Scientist: How does a small helical protein grip a surface made largely of loops, where acidic side chains lie among aromatic rings and exposed backbone? That is the problem at this site on a bacterial SMI1/KNR4 family protein.

The target sequence is: MLNNKIITFLKERNCWYEDESIEYREALSKLNIDMKSDFIQFYLHVEEGPAFYSSRKEIYQLGWFLVNTDLLKNLYSVNKSLGLTNDYIPLDNFEGENRFFYNTQTEEVVHLILGKEKEIKKWNSFPKFIEWYFNI

The starting minibinder is: NVLSREEILEILEEALEEARVDYSEERQKERKLEKIIQEEDGEDREENEEMLEEIKEELKAMMIELGYLTLMISALQ

The two are predicted to dock like this:
């Protein structure tokens, strides 16, 4: 569960929705991820357009992209070239050298830099990544 | 008087914030209505589905406005 500190921050940012998006739920259910996970629950309840923005980097609103683009067809398109299995869900677009992936098996988030094939940083959970991403 | 670039940016940023709030309020209505439609199978279903489509069209227009405001701000920076 996302903790109250995160939820309070998101409410103040005007991007928290009490009612989940049914459309995003249907799209996200196709990813074979625990629908009760903090990862899925975040995308069901939180959005501020097609993406999120911070001083770190733009990251997807994954639900929006799955519904409104062909992202599902190409979700894993770069995984092989980065040495990643399809357990890794990309969190951002393919612009720039920094990439963030959610690992569906460990529930961790990893930060990779193109041209360096080792992970640079890891967050032990998606909520910890979100706290870092928004400086909560 | 002619507005400076900085004054134009402030106006656009305020407009963007207001547009985000408006979008959020309307999107909440959409999500609530989707839940009502999913949980009820009554005589109002067709009417609610028509209302939902109207809200979705309004939300598309709001998203376009957000895109224009964002583009204008980026172009002035």
């Amino acid at each position: 569960m996302l903790n109250n500190k995160i939820i309070t921050f998101l409410k103040e940012r005007n991007c928290w929705y009490e009612d989940e998006s049914i459309e995003y739920r249907e799209a996200l259910s196709k990813l074979n991820i625990d629908m009760k996970s903090d990862f899925i629950q975040f995308y069901l309840h939180v959005e501020e357009g097609p993406a999120f923005y911070s001083s770190r980097k733009e990251i997807y609103q994954l639900g929006w992209f799955l519904v409104n683009t062909d992202l599902l067809k190409n979700l894993y398109s770069v995984n092989k070239s980065l040495g990643l299995t399809n357990d890794y869900i990309p969190l951002d677009n393919f612009e720039g050298e920094n990439r963030f992936f959610y690992n569906t098996q460990t529930e961790e988030v990893v930060h990779l830099i193109l041209g360096k094939e080792k992970e640079i940083k890891k967050w032990n959970s998606f909520p910890k990544f979100i706290e870092w991403y928004f400086n909560i | 008087n002619v507005l400076s670039r900085e004054e134009i940016l402030e106006i656009l940023e305020e407009a963007l914030e207001e547009a985000r709030v408006d979008y959020s309020e309307e999107r909440q209505k959409e999500r609530k209505l989707e839940k009502i439609i999913q949980e009820e199978d009554g005589e109002d279903r067709e009417e609610n589905e028509e209302m939902l489509e109207e809200i979705k069209e309004e939300l598309k227009a709001m998203m376009i406005e957000l895109g224009y405001l964002t583009l204008m701000i980026s172009a002035l920076q």

Colleague: Every structure and binding effect we discuss is computed, not measured. Each candidate is compared with the parent, meaning the best design so far.

Scientist: What happens on mutating arginine 31 to tyrosine, in the binder's first helix?

Colleague: The candidate scores below the parent. Arg31 forms a salt bridge with target Glu47, hydrogen-bonds to the backbone of Asp19 and Leu44, and rests against Tyr17. Tyrosine lacks both the charge and the multiple donors, which may be the cause, but the mutant cannot be placed reliably on the target.

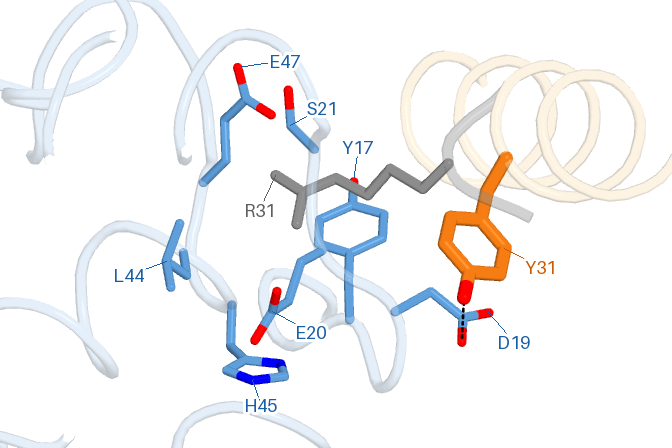
Arginine 31 to tyrosine, with the old side chain gray, the new one orange, and target residues including Tyr17, Asp19 and Glu47 blue. These views use one predicted model apiece and draw its polar contacts as dashes; the text follows the consensus of the predictions, so the two can differ.

Scientist: And valine 21 to leucine, in the same helix?

Colleague: Predicted affinity is essentially unchanged, so valine stays. Val21 only grazes target Asn14, whereas the longer leucine settles against it. A hydrocarbon probably gains little from meeting a polar amide.

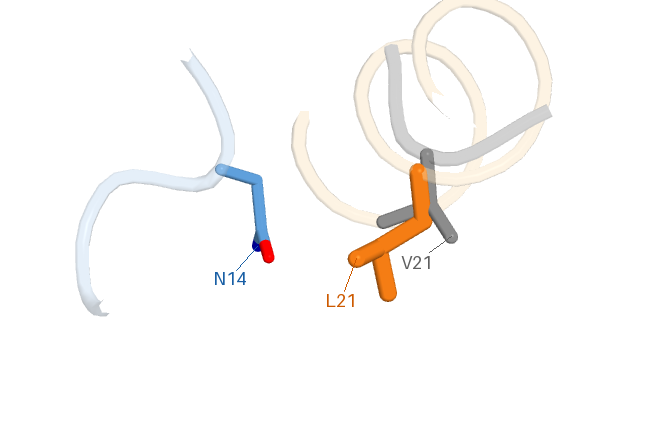
Valine 21 to leucine, beside target Asn14.

Scientist: What about arginine 27 to histidine, further along?

Colleague: The calculation strongly disfavors it. Arg27 lies against target Tyr17, pairs with Glu47 and hydrogen-bonds to Ser21 and Tyr24. Histidine is shorter and mostly neutral, so it presumably cannot deliver a charge to that acid. No dependable bound structure emerges to confirm this.

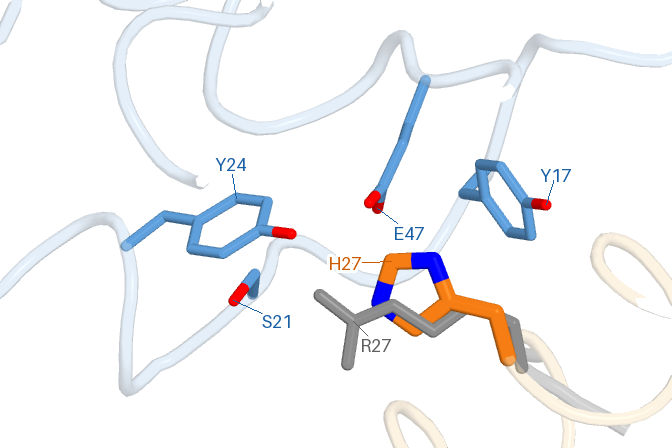
Arginine 27 to histidine, with target Tyr17, Ser21, Tyr24 and Glu47.

Scientist: Suppose we change glutamate 34 to serine and, in the second helix, glycine 67 to tyrosine.

Colleague: Predicted affinity increases, and this becomes the parent. Glu34 leans on target Ile22 but sits near the like charge of Glu23. Serine removes that repulsion while hardly reaching Ile22. Neither residue at binder position 67 makes a lasting contact, though replacing glycine may steady the helix. Either mutation could be responsible.

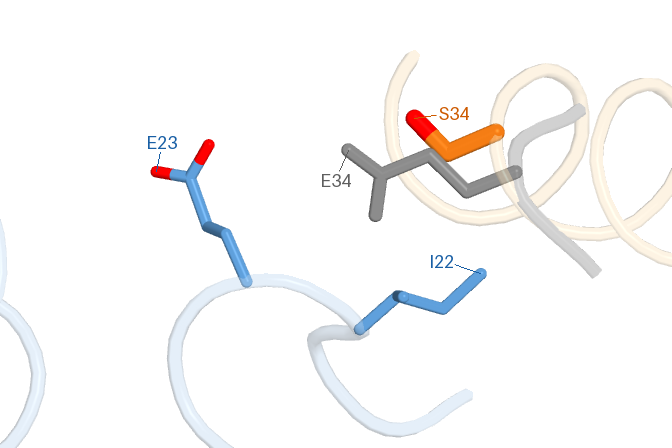
Glutamate 34 to serine, near target Ile22 and Glu23.

Scientist: How does arginine 27 to lysine fare, together with tyrosine 67 to threonine?

Colleague: It scores level with the parent and is not adopted. Lysine preserves the contact with target Tyr17 and the salt bridge to Glu47, suggesting that a long, positive side chain is what counts here. Thr67 merely brushes target Pro50.

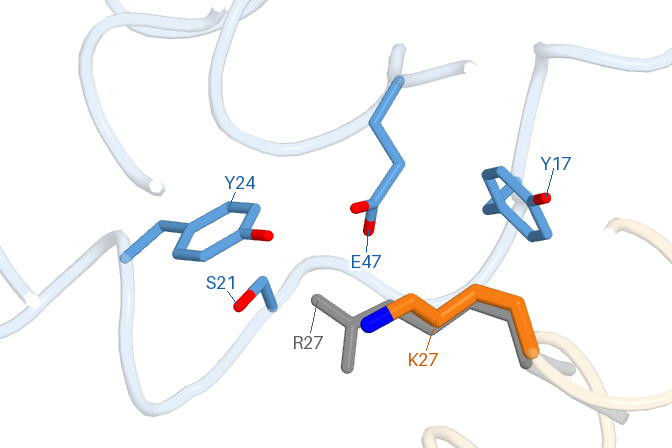
Arginine 27 to lysine, with target Tyr17, Ser21, Tyr24 and Glu47.

Scientist: And isoleucine 73 to arginine, near the end of the second helix?

Colleague: That candidate scores far above the parent and replaces it. Ile73 has no stable partner, but arginine reaches target Glu58 and forms a salt bridge. The binder also shifts, bringing its Leu16 onto target Tyr53 and its Arg20 onto Glu48 and Tyr53, while its Arg27 and Arg31 give up some packing. The gain plausibly reflects both the charge pair and the new seating.

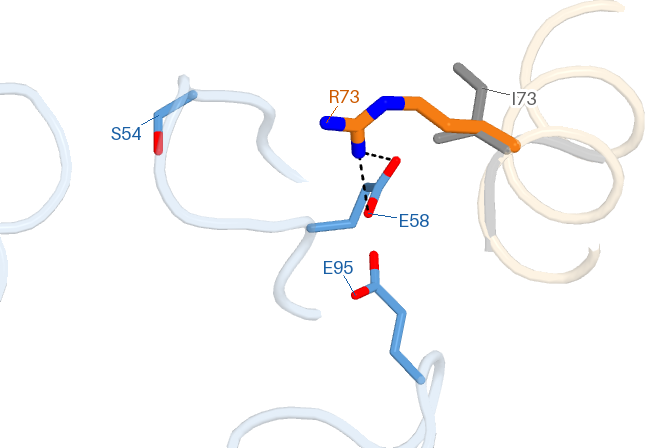
Isoleucine 73 to arginine, with the old binder overlaid on the new pose, near target Ser54, Glu58 and Glu95.

Scientist: Next door, what does serine 74 to glutamine do?

Colleague: The calculation has no real preference, so serine remains. Ser74 touches target Phe94 and hydrogen-bonds to its backbone. Glutamine keeps only the packing, which suggests that this hydrogen bond contributes little.

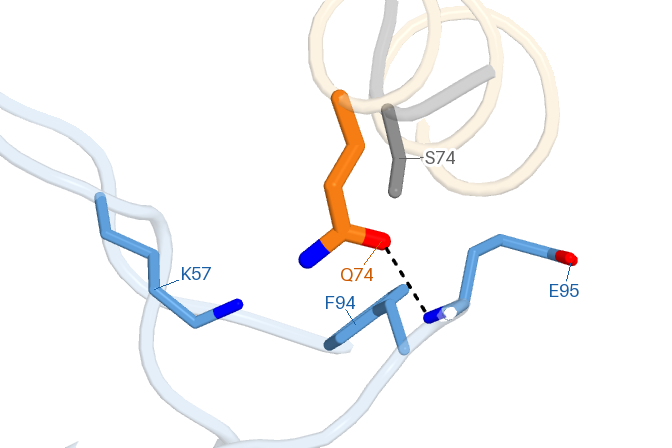
Serine 74 to glutamine, near target Lys57, Phe94 and Glu95.

Scientist: Back in the first helix, what of leucine 16 to arginine with glutamine 28 to lysine?

Colleague: Predicted affinity decreases. Arg16 keeps leucine's contact with target Tyr53 and adds a salt bridge to Glu58. Lys28 still bonds to target Asn14, but loses glutamine's hydrogen bonds to the backbone of Asn14 and Trp16, along with its packing on Tyr17. An amide both donates and accepts, whereas lysine only donates, so position 28 is the likelier cause, although the pair does not isolate it.

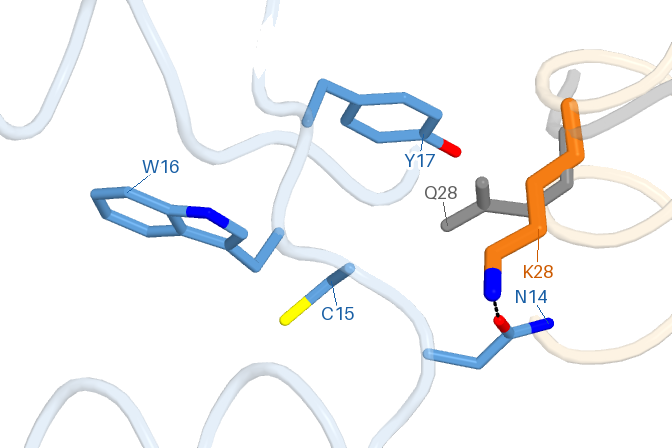
Glutamine 28 to lysine, beside target Asn14, Cys15, Trp16 and Tyr17.

Scientist: What about arginine 20 to tryptophan, also in that helix?

Colleague: It scores far below the parent. Arg20 forms a salt bridge with target Glu48 and lies against Tyr53 and Arg13, despite the latter's like charge. Tryptophan rests on Glu48 and Gly49 with no charge to offer. The binder moves, separating its Leu16 from target Tyr53 and its Tyr23 from target Glu47, so the bulky ring seems to disturb its neighbors too.

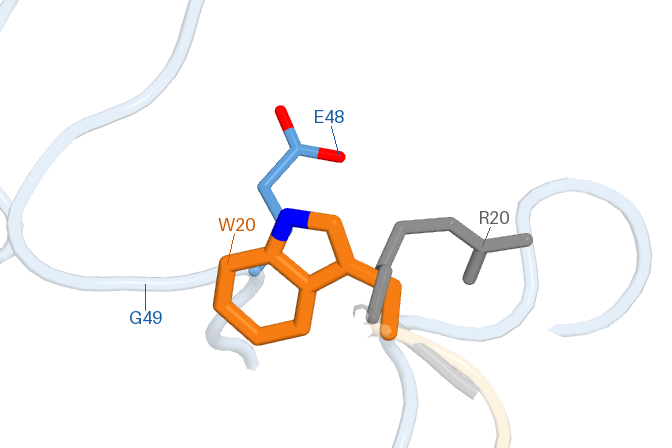
Arginine 20 to tryptophan, with the old binder overlaid on the new pose, near target Glu48 and Gly49.

Scientist: And isoleucine 11 to valine, early in the first helix?

Colleague: Predicted affinity holds steady, and the parent stays. Neither side chain engages the target consistently, so trimming a methyl group here apparently matters little.

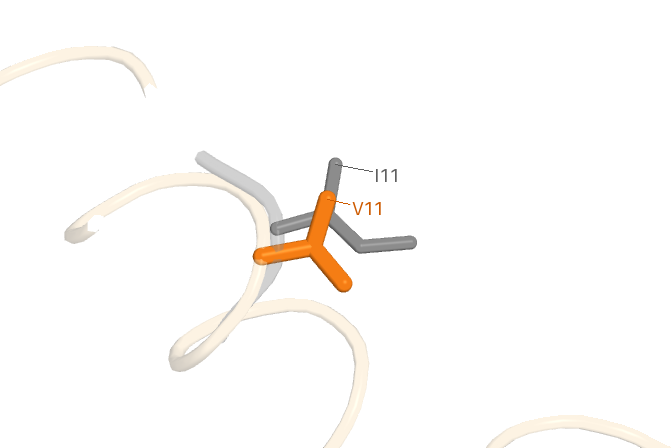
Isoleucine 11 to valine, with no target residue near enough to draw.

Scientist: In the second helix, how about methionine 63 to glycine plus threonine 70 to leucine?

Colleague: The pair is disfavored by the calculation. Met63 covers target Gly49, Pro50 and Trp64, a patch that glycine scarcely reaches. Leu70 gives up threonine's hydrogen bond to target Tyr53 and its contact with Phe94, but still meets Tyr53 and Glu58 and adds Ala51. Lost methionine packing and a more flexible helix are plausible causes, though the two mutations cannot be separated.

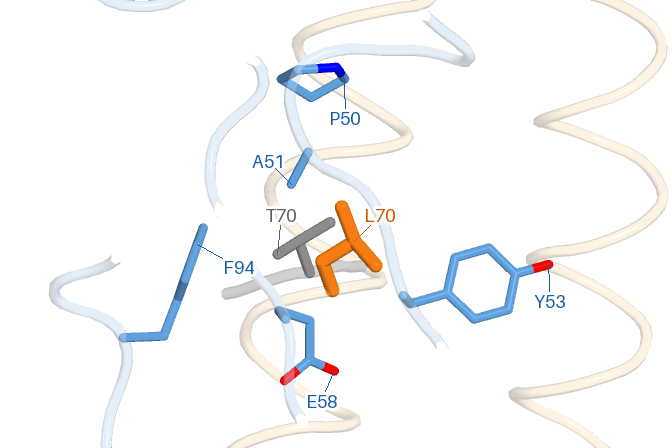
Threonine 70 to leucine, among target Pro50, Ala51, Tyr53, Glu58 and Phe94.

Scientist: Between those positions, what does leucine 66 to valine do?

Colleague: Predicted affinity decreases sharply. Leu66 sits against target Pro50, and the shorter valine loses that contact. The binder repositions, with its Leu16 leaving target Tyr53 and its Tyr23 losing a hydrogen bond to Glu47. Reach appears to matter, and valine's branching close to the backbone also suits a helix less well.

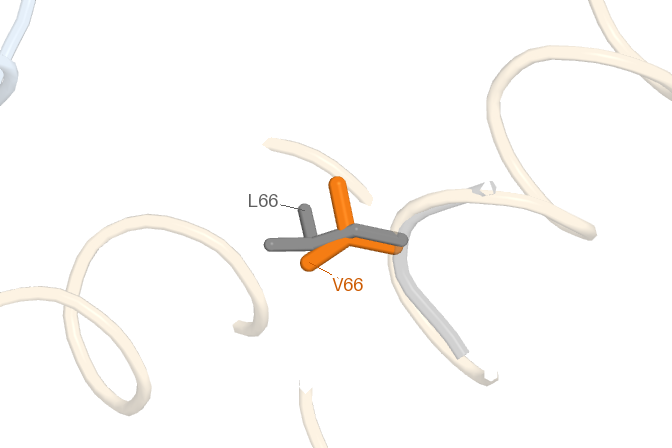
Leucine 66 to valine, with the old binder overlaid on the new pose and no target residue near enough to draw.

Scientist: What follows from glutamine 28 to isoleucine, in the first helix?

Colleague: The candidate scores well below the parent, a large drop. Isoleucine retains the packing on target Tyr17, but its side chain cannot make glutamine's hydrogen bonds to Asn14 and Trp16. Binder Ser24 also comes away from Asn14. This target loop seems to need a polar partner for its backbone.

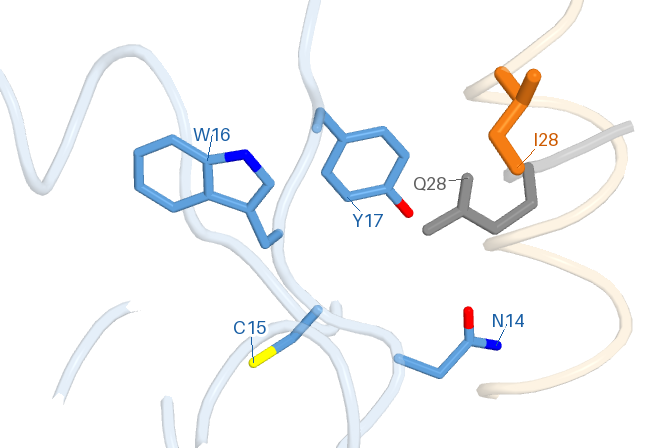
Glutamine 28 to isoleucine, beside target Asn14, Cys15, Trp16 and Tyr17.

Scientist: Take a combination across both helices: arginine 31 to tyrosine, leucine 66 to asparagine and threonine 70 to aspartate.

Colleague: The calculation disfavors it. Tyr31 lies on target Tyr17 and Asp19 but lacks arginine's salt bridge to Glu47 and its backbone hydrogen bond. Asn66 still reaches target Pro50. Asp70 keeps the hydrogen bond to target Tyr53, yet puts a negative charge beside Glu58. Poorer charge matching could explain the result, without singling out one mutation.

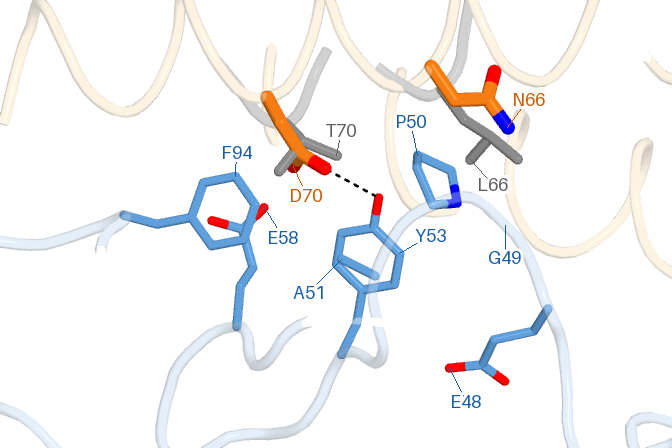
Threonine 70 to aspartate and leucine 66 to asparagine, near target Pro50, Tyr53, Glu58 and Phe94.

Scientist: And arginine 20 to tyrosine, serine 24 to lysine and arginine 27 to tryptophan, along one face of the first helix?

Colleague: There is a large decrease in predicted affinity. In the parent, those arginines pair with target Glu48 and Glu47, and the serine nestles against Asn14. Removing both salt bridges while adding bulk may be too much, but the modelled complex is too uncertain to show what the new residues do.

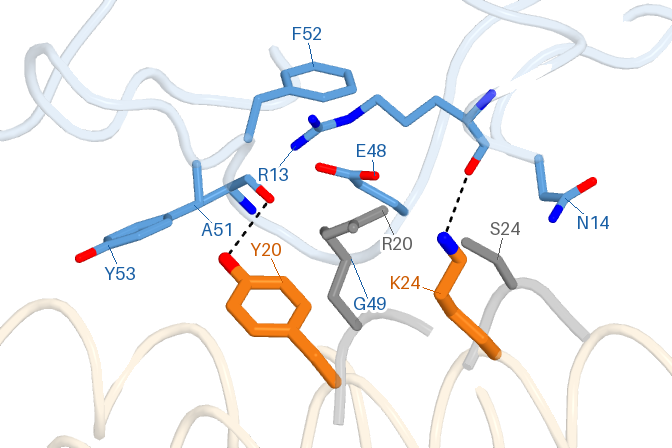
Arginine 20 to tyrosine and serine 24 to lysine, near target Arg13, Asn14, Glu48 and Tyr53.

Scientist: In the second helix, what about methionine 63 to aspartate?

Colleague: It scores below the parent. Aspartate still touches target Pro50 and Trp64, even hydrogen-bonding to the latter, but leaves Gly49. Elsewhere, binder Gln28 and Thr70 lose hydrogen bonds to the target. The new bond probably does not repay the cost of stripping water from a carboxylate on this largely nonpolar patch.

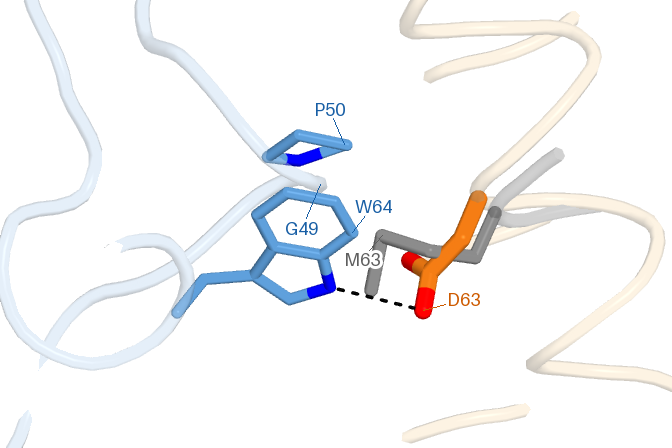
Methionine 63 to aspartate, against target Gly49, Pro50 and Trp64.

Scientist: And methionine 63 to leucine?

Colleague: That mutation is heavily disfavored by the calculation. Leucine keeps target Pro50 but loses Gly49 and Trp64, and the binder shifts, taking its Leu16 off target Tyr53. Methionine's flexible, unbranched shape may matter beyond its hydrophobicity. The contacts do not fully explain why leucine fares worse than aspartate.

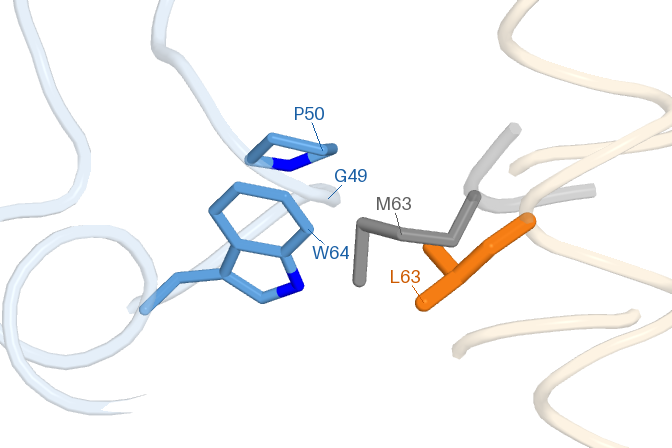
Methionine 63 to leucine, against target Gly49, Pro50 and Trp64.

Scientist: What if arginine 20 to tryptophan comes with lysine 35 to tyrosine, later in the first helix?

Colleague: Predicted affinity decreases steeply. Trp20 again trades the salt bridge with target Glu48 for packing on Glu48 and Gly49, and the binder is displaced. Tyr35, like the lysine, only skims the target around Asp19. Since tryptophan alone behaves similarly, it is the probable cause.

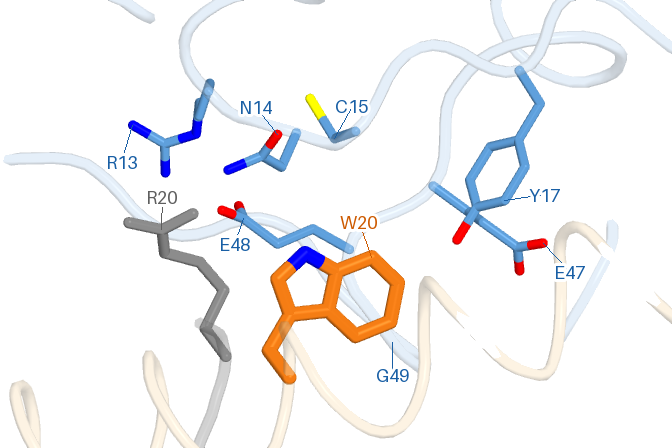
Arginine 20 to tryptophan, with target residues including Arg13, Glu47, Glu48 and Gly49.

Scientist: How about leucine 16 to arginine and alanine 19 to isoleucine in the first helix, with threonine 70 to leucine in the second?

Colleague: This candidate scores above the parent and takes its place. Arg16 stays on target Tyr53, and position 19 remains without a steady contact. Leu70 loses threonine's hydrogen bond but spreads across target Pro50, Ala51, Tyr53 and Glu58. Binder Arg20 now hydrogen-bonds to the backbone of target Arg13 and Asn14, and binder Arg27 to target Ser21. Arg16 and Leu70 each also occur in a disfavored candidate, so their accompanying mutations appear to matter, and none of the three earns the credit alone.

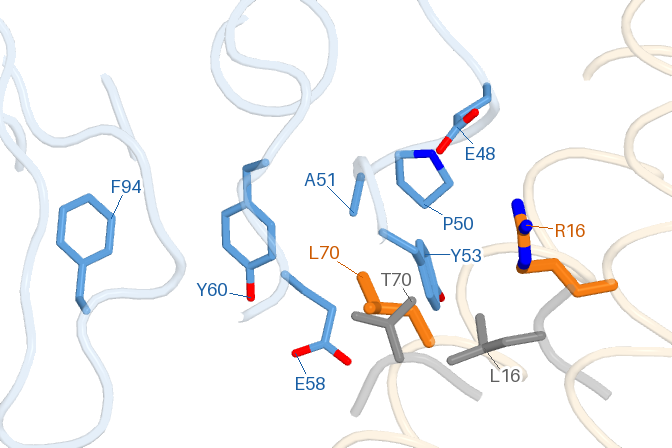
Threonine 70 to leucine and leucine 16 to arginine, near target Pro50, Ala51, Tyr53 and Glu58.

Scientist: Which design comes out best overall?

Colleague: That one, which scores far above the start and has a confidently predicted interface. It carries Arg16, Ile19, Ser34, Tyr67, Leu70 and Arg73.

Its sequence is: NVLSREEILEILEEAREEIRVDYSEERQKERKLSKIIQEEDGEDREENEEMLEEIKEELKAMMIELYYLLLMRSALQ

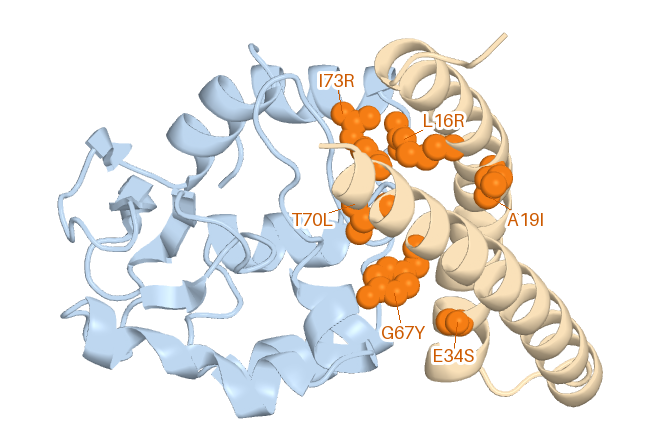
The final complex, with the target pale blue, the binder pale orange and the side chains that differ from the start as orange spheres.

Scientist: So what does this target want from a binder?

Colleague: The predictions favor long, positive side chains facing its acids: binder Arg27 and Arg31 at target Glu47, Arg73 at Glu58, and Arg20 between Glu48 and the backbone around Arg13. Lysine appears tolerable at position 27. They also favor glutamine at binder position 28, where an amide can bond to the target's loop backbone.

On the second helix, the preference is for nonpolar side chains that fit around target Pro50, especially methionine at 63 and leucine at 66, with leucine at 70 acceptable in combination. The things to avoid are aromatic replacements for the arginines at 20, 27 and 31, a hydrocarbon at 28, leucine or aspartate at 63, valine at 66, and probably acids close to target Glu23 or Glu58.